# Substitutions in a minibinder against a chalcone isomerase domain-containing protein

The target was a chalcone isomerase domain-containing protein from Pseudomonadota.

Target sequence: MKKIAACALLACVTATFLSKPVQGSETTPLPGTVLAGQGTMRFFGLEVYQARLWVSPGFAPERYGDQPLALALTYQRNFTAQAIAKRSIEEMRRVAPFSNEQAERWQAALQAALPDVKPGDTLTGIYRPGGGAVFRMGDKVVGEVADPEFARLFFGIWLSPNTSEPALRQALLASRNTSGSP

Starting minibinder sequence: MSKRERVKKFKNELIKFFGPEEFVKDLRKKKKKNGDEEDLEDITPDNLDNSYDLTESLYDDYLASQQ

The two are predicted to dock like this:
Amino acid sequence: MKKIAACALLACVTATFLSKPVQGSETTPLPGTVLAGQGTMRFFGLEVYQARLWVSPGFAPERYGDQPLALALTYQRNFTAQAIAKRSIEEMRRVAPFSNEQAERWQAALQAALPDVKPGDTLTGIYRPGGGAVFRMGDKVVGEVADPEFARLFFGIWLSPNTSEPALRQALLASRNTSGSP
Amino acid sequence: MSKRERVKKFKNELIKFFGPEEFVKDLRKKKKKNGDEEDLEDITPDNLDNSYDLTESLYDDYLASQQ
């Protein structure tokens, strides 16, 4: 079953994408950004989290690392900080190569910066080019990884063309796609 | 690969991703949804191989969601 490893089977079961209007009244977690889109992450049909992406005006997905953005994940499951960090490092390898020593340092740093999550918790990652990744639980900052290379690859998990979840990427970028992007 | 092998691989991927305790919760929820609310506590992380029929039922739900 080669398809199981691809996660590409996140079923563009079309109904959820078409039935969810984007509302412009949501408060941005990062001043100066606008909602670009939202989607649901599923694993073998089971909901993991709902994701929302805010981007700067003029955002170009192919250069996502050049402008500030925020990604809010509202979890539907329990995950430990350890599990999130481990999975994140694994997914970052799809974005670009890095050494095992970087992976170990980044995994430890991310695990230390993240909380455990429960259903209903919203964990927001805030990205600023040249800086790092700042993490909030609700409106409280809970951690940071102050490493620009890490941060670019971390947000590449969702925004890189090499993401394991291309349907989620498309949903997160939905209003950018309607503005004439290919 | 046989259906039994596909169901076991599905189980192993879910346990790897969500952990055995979250998988137990999914099995208990499925058993309850099937109208069988007895002995939910008999499903534990240590005896998941005994829940093939429930796991297969979850797998069938997943396949149906791919339509």

All structures and binding changes were computational predictions rather than measurements.

## Helix 1 and the surroundings of target Phe43 and Phe44

The first design carried p.Phe10Tyr + p.Leu14Met in binder helix 1, where Phe10 lay against target Phe44, and Leu14 against target Phe43, Phe44 and Leu46. The pair was predicted to render the binder more potent at binding, and this design became the reference, the best so far and the basis for further substitutions. Both new residues kept those partners, and binder Phe17 gained target Met41. Flexible methionine may have eased packing, although neither substitution was tested alone.

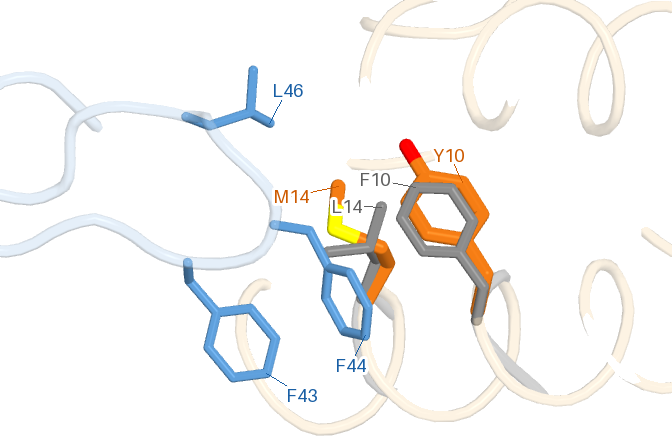
Substitutions p.Phe10Tyr + p.Leu14Met beside target Phe43, Phe44 and Leu46, with old side chains gray, new ones orange and target residues blue. In every panel, a dashed line is a polar contact in that particular model; the description keeps to bonds found in a majority of the models.

Further along the helix, p.Phe17Tyr + p.Phe18Val altered two rings that both touched target Phe43, Val48 and Phe79. Binder Phe17 also reached target Met41 and Arg87, and binder Phe18 target Leu46 and Arg77. After these substitutions, predicted affinity was far lower. Tyr17 lost Met41, and Val18 retained only Arg77, suggesting that valine was too short to fill this largely hydrophobic site.

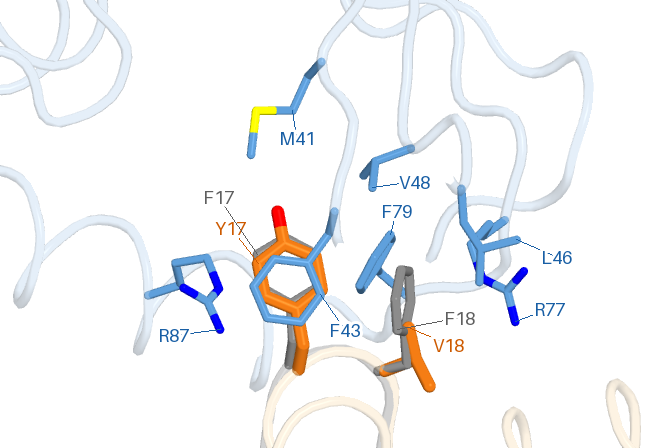
Substitutions p.Phe17Tyr + p.Phe18Val among target Met41, Phe43, Leu46, Val48, Arg77, Phe79 and Arg87.

The next design combined p.Glu22Met + p.Tyr62Leu. Glu22, in binder helix 2, had formed a salt bridge with target Arg77 and a hydrogen bond with target Asn78, while Tyr62, in helix 3, rested on target Phe44 and Gly45. Following the change, the binder was expected to bind far less tightly. It could not be placed reliably on the target, so the loss of glutamate's polar bonds was only one possible cause.

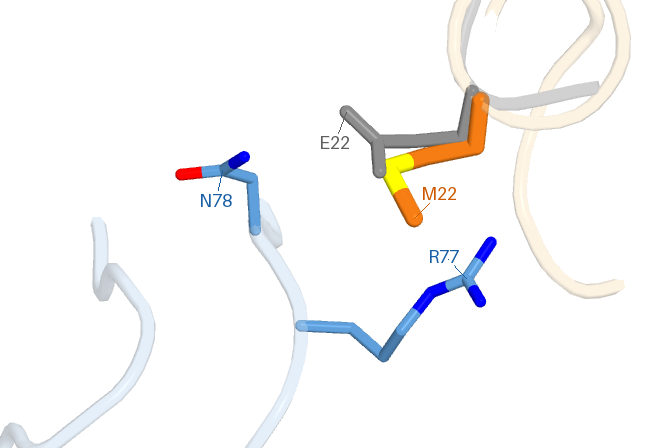
Substitution p.Glu22Met, overlaid on the reference pose, near target Arg77 and Asn78.

In p.Glu13Lys + p.Tyr62Glu, the same tyrosine changed along with binder Glu13, which lay against target Phe43 and Phe44. This rendered the modelled binder much less potent at binding. Lys13 kept both partners, whereas Glu62 kept Phe44 but lost Gly45. A carboxylate was probably a poor replacement for a ring beside this nonpolar loop, though the charge reversal at position 13 could also have mattered.

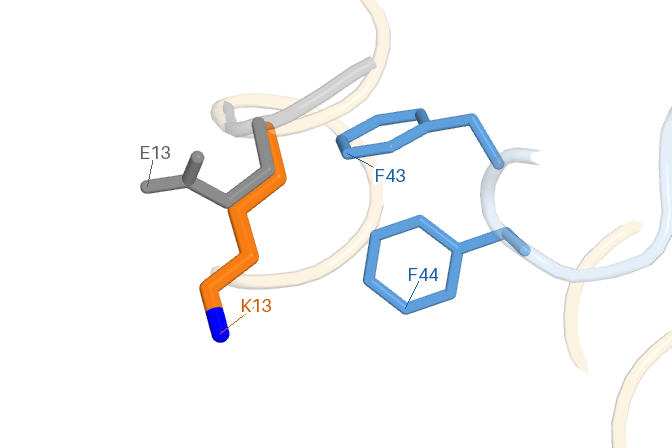
Substitution p.Glu13Lys beside target Phe43 and Phe44.

The pair p.Tyr10Ala + p.Thr55Val removed a ring touching target Phe44 and replaced a helix 3 threonine that had no stable target contact. Afterwards, computed affinity was higher, and this design became the reference. Ala10 still touched Phe44. Target Leu46 now met binder Asp26 instead of Met14, and binder Phe17 lost target Met41. These exchanges did not clearly explain the gain, which may have reflected alanine's small size and helical preference, or an effect of valine within the binder.

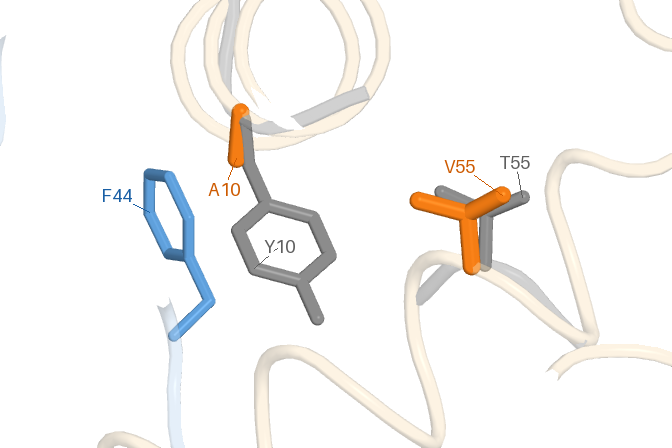
Substitutions p.Tyr10Ala + p.Thr55Val with target Phe44, the earlier binder overlaid on the new pose.

With p.Phe18Glu + p.Gln66Leu, the binder exchanged the ring seated among target Phe43, Leu46, Val48, Arg77 and Phe79, and a helix 3 glutamine lacking a steady partner. It was predicted to bind far less tightly, and no dependable pose emerged. Burying a charge among hydrophobic side chains was the likely penalty.

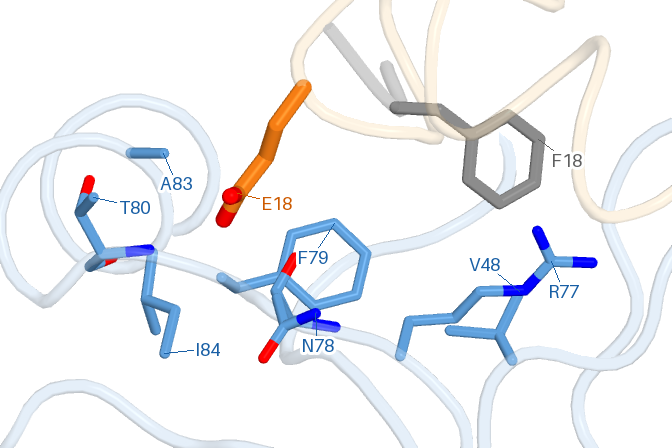
Substitution p.Phe18Glu, overlaid on the reference pose, near target Val48, Arg77 and Phe79.

The design p.Glu13Val + p.Phe18Leu changed that ring again, together with the glutamate adjoining target Phe43 and Phe44. The substitutions rendered the binder far less potent in predicted binding. Its placement was uncertain, but the result suggested that hydrophobicity alone might not suffice at position 18. Valine's low helical propensity offered another explanation.

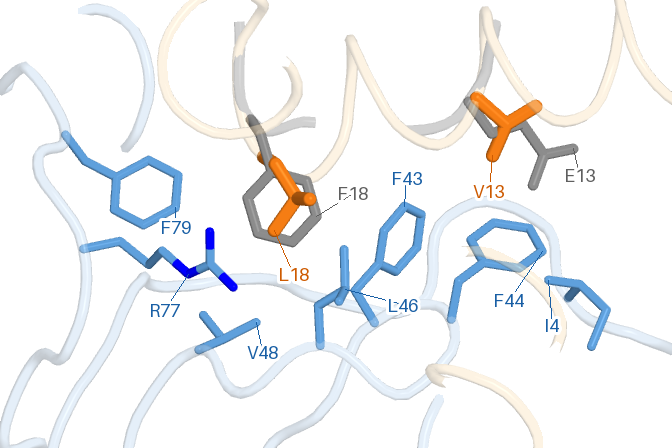
Substitutions p.Glu13Val + p.Phe18Leu, overlaid on the reference pose, near target Phe43, Phe44, Leu46, Val48 and Phe79.

Next, p.Ala10Phe + p.Gln66Glu restored the starting ring where alanine touched target Phe44, and charged a position outside the interface. After this, predicted affinity was lower. Phe10 touched Phe44, binder Met14 and Phe17 regained target Leu46 and Met41 respectively, and binder Asp26 lost Leu46. This reversal of the earlier exchanges supported a preference for a small residue at position 10, without excluding an effect of Glu66.

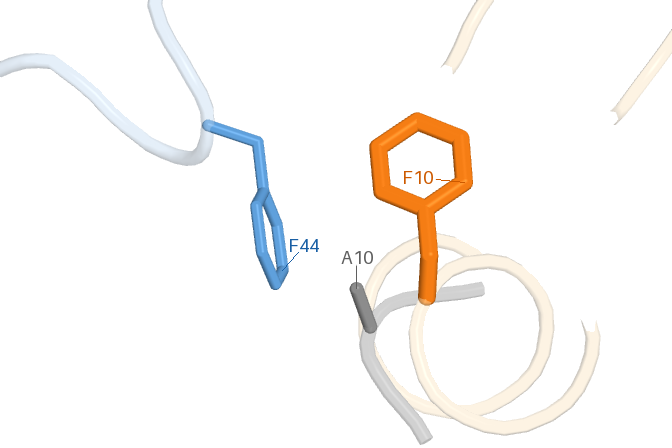
Substitution p.Ala10Phe beside target Phe44.

## Helices 1 and 2 around target Arg77 and Phe79

The design p.Ala10Tyr + p.Phe17Asn + p.Asp26Glu altered the alanine beside target Phe44, the ring against target Phe43, Val48, Phe79 and Arg87, and an aspartate that touched target Leu46 and formed a salt bridge with target Arg77. The resulting binder was expected to bind much less tightly. Tyr10 and Glu26 preserved their contacts, but Asn17 kept only Phe43. The pose shifted: binder Glu13 and Met14 left target Phe43, binder Glu22 lost its hydrogen bond to target Asn78, and binder Lys29 approached the similarly charged Arg77. Removing the ring plausibly unseated helix 1.

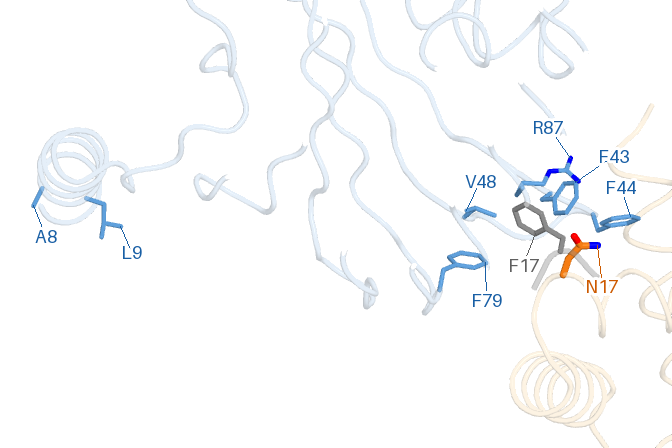
Substitution p.Phe17Asn among target Phe43, Val48, Phe79 and Arg87.

Within binder helix 2, p.Asp26Ile + p.Lys29Glu + p.Lys32Ile replaced that same aspartate and two lysines without lasting target contacts. Together they were predicted to render the binder more potent at binding, and all were carried into the new reference. Ile26 packed against target Leu46 and Arg77, and binder Glu29 and Glu22 both formed salt bridges with that arginine. Binder Phe17 recovered target Met41, while Ile32 found no steady partner. The arrangement probably suited arginine's dual character, giving its aliphatic stem a nonpolar neighbour and its charged tip acidic ones.

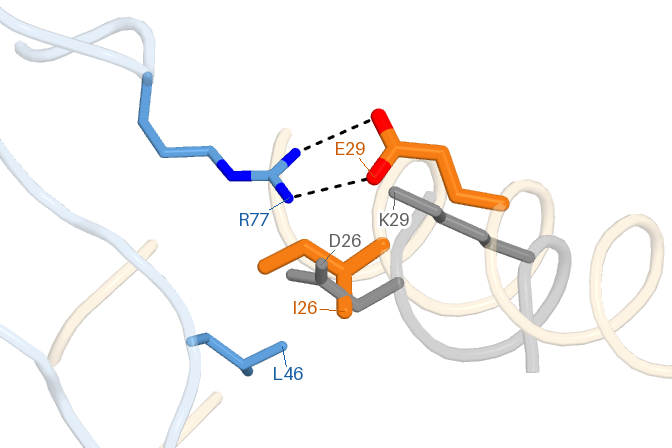
Substitutions p.Asp26Ile + p.Lys29Glu beside target Leu46 and Arg77.

The pair p.Glu22Tyr + p.Tyr62Phe replaced the glutamate bonded to target Arg77 and to the backbone and side chain of target Asn78, and removed the hydroxyl from the ring on target Phe44. Afterwards, computed affinity was far lower, with no trustworthy pose. As with methionine earlier, losing the carboxylate at position 22 was a plausible cause, but position 62 had changed on both occasions.

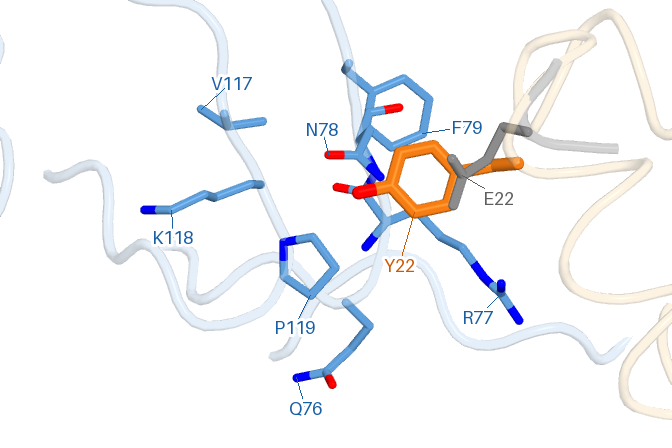
Substitution p.Glu22Tyr, overlaid on the reference pose, near target Arg77, Asn78 and Phe79.

In p.Phe17Leu + p.Glu29Gly, the residues replaced were the ring spanning target Met41, Phe43, Val48, Phe79 and Arg87, and an acidic partner of target Arg77. Following the change, the binder was predicted to bind far less tightly. Leu17 reached only Phe43 and Arg87, and Gly29 made no stable contact. A new salt bridge from binder Lys16 to target Glu90 apparently could not offset the lost packing and charge pairing.

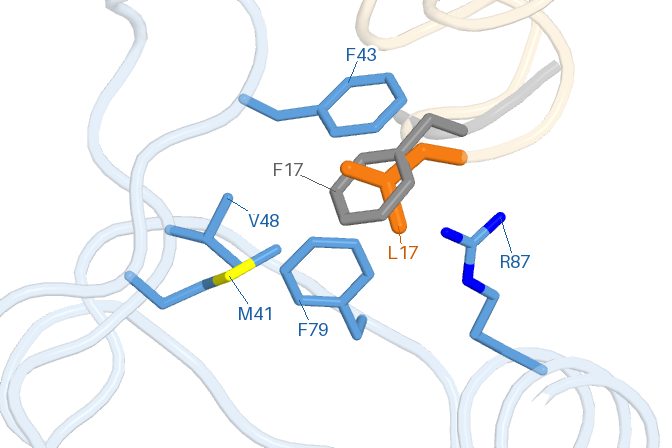
Substitution p.Phe17Leu among target Met41, Phe43, Val48, Phe79 and Arg87.

## The target turn from Phe43 to Leu46

The design p.Asn12Asp + p.Met14Leu changed a helix 1 asparagine with no regular target partner and the methionine against target Phe43 and Phe44. It rendered the modelled binder neither appreciably more nor less potent at binding, and the reference was retained. Leu14 kept both contacts and Asp12 gained none, suggesting that either hydrophobic residue served at position 14 in this background.

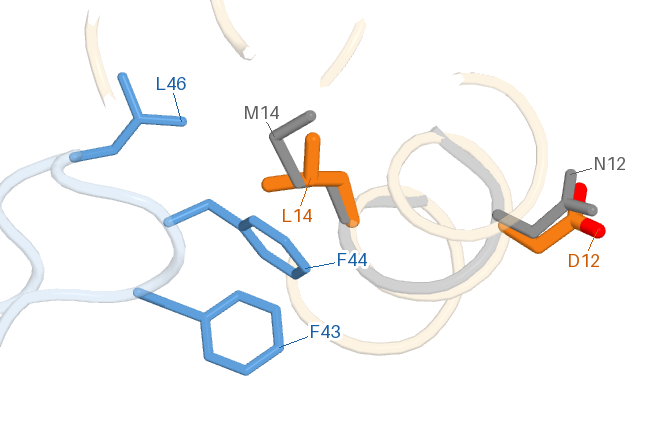
Substitutions p.Asn12Asp + p.Met14Leu with target Phe43 and Phe44.

Before p.Glu29Asn + p.Leu58Arg + p.Tyr62Asn, binder Glu29 paired with target Arg77, Leu58 only grazed target Leu46, and Tyr62 rested on target Phe44. After the substitutions, predicted affinity was far lower. Arg58 packed against Leu46 and Asn62 against Phe44, and they hydrogen-bonded to the target backbone at Phe44 and Gly45 respectively. However, the salt bridge from position 29 vanished, and binder Glu13 and Met14 lost target Phe43. The new hydrogen bonds seemingly did not repay these losses or the missing ring.

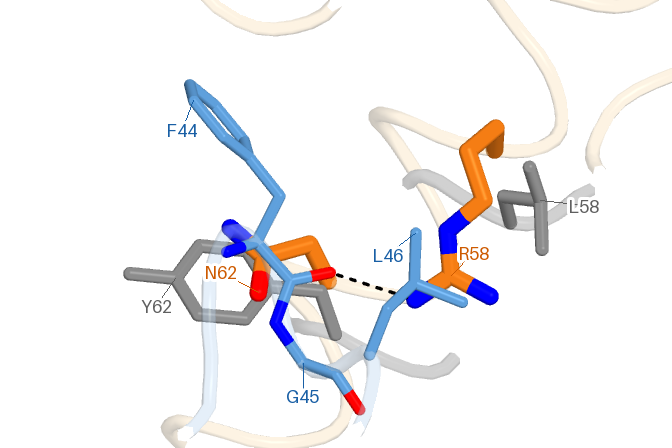
Substitutions p.Leu58Arg + p.Tyr62Asn beside target Phe44, Gly45 and Leu46.

The combination p.Ala10Lys + p.Phe18Tyr + p.Ile26Arg altered the alanine on target Phe44, the ring reaching from target Phe43 to Phe79, and the isoleucine on target Leu46 and Arg77. This binder was expected to bind much less tightly, and its position could not be established. The added hydroxyl may have fitted poorly in the hydrophobic site, or Arg26 may have repelled target Arg77.

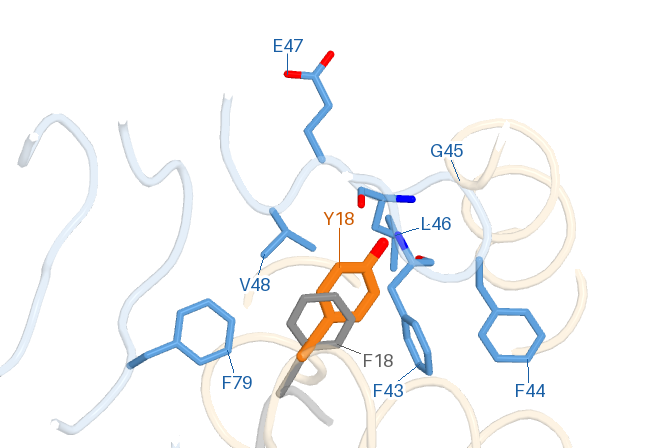
Substitution p.Phe18Tyr, overlaid on the reference pose, near target Phe43, Leu46, Val48 and Phe79.

## The interface as a whole

The best design carried p.Phe10Ala + p.Leu14Met + p.Asp26Ile + p.Lys29Glu + p.Lys32Ile + p.Thr55Val. It was predicted to bind far more tightly than the starting design, through a confidently modelled interface.

Final sequence: MSKRERVKKAKNEMIKFFGPEEFVKILREKKIKNGDEEDLEDITPDNLDNSYDLVESLYDDYLASQQ

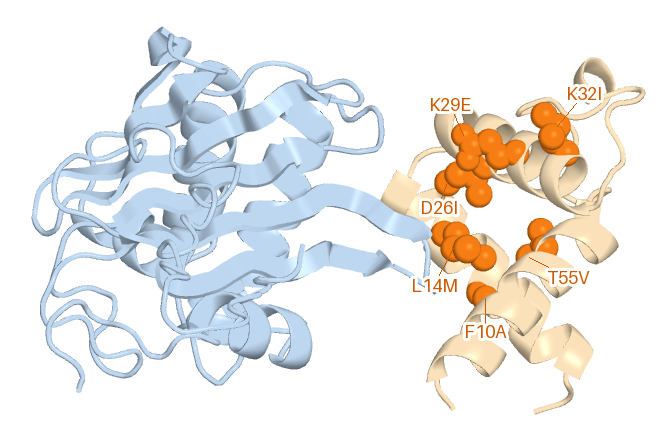
The final complex, with the target pale blue, the binder pale orange and side chains differing from the start as orange spheres.

Because substitutions always came in groups, preferences at single positions remained inferences. The predictions favored phenylalanine at binder positions 17 and 18, covering the hydrophobic surface around target Phe43, Val48 and Phe79. Around target Phe44, they favored a small residue at binder position 10, methionine or leucine at 14, and retention of Glu13 and Tyr62. Around target Arg77, they favored glutamates at binder positions 22 and 29, the former also bonding to target Asn78, with nonpolar Ile26 between them. They disfavored shrinking the central phenylalanines or making them polar, removing those glutamates, placing positive charge near target Arg77, and trading the ring at binder position 62 for a small polar or charged side chain.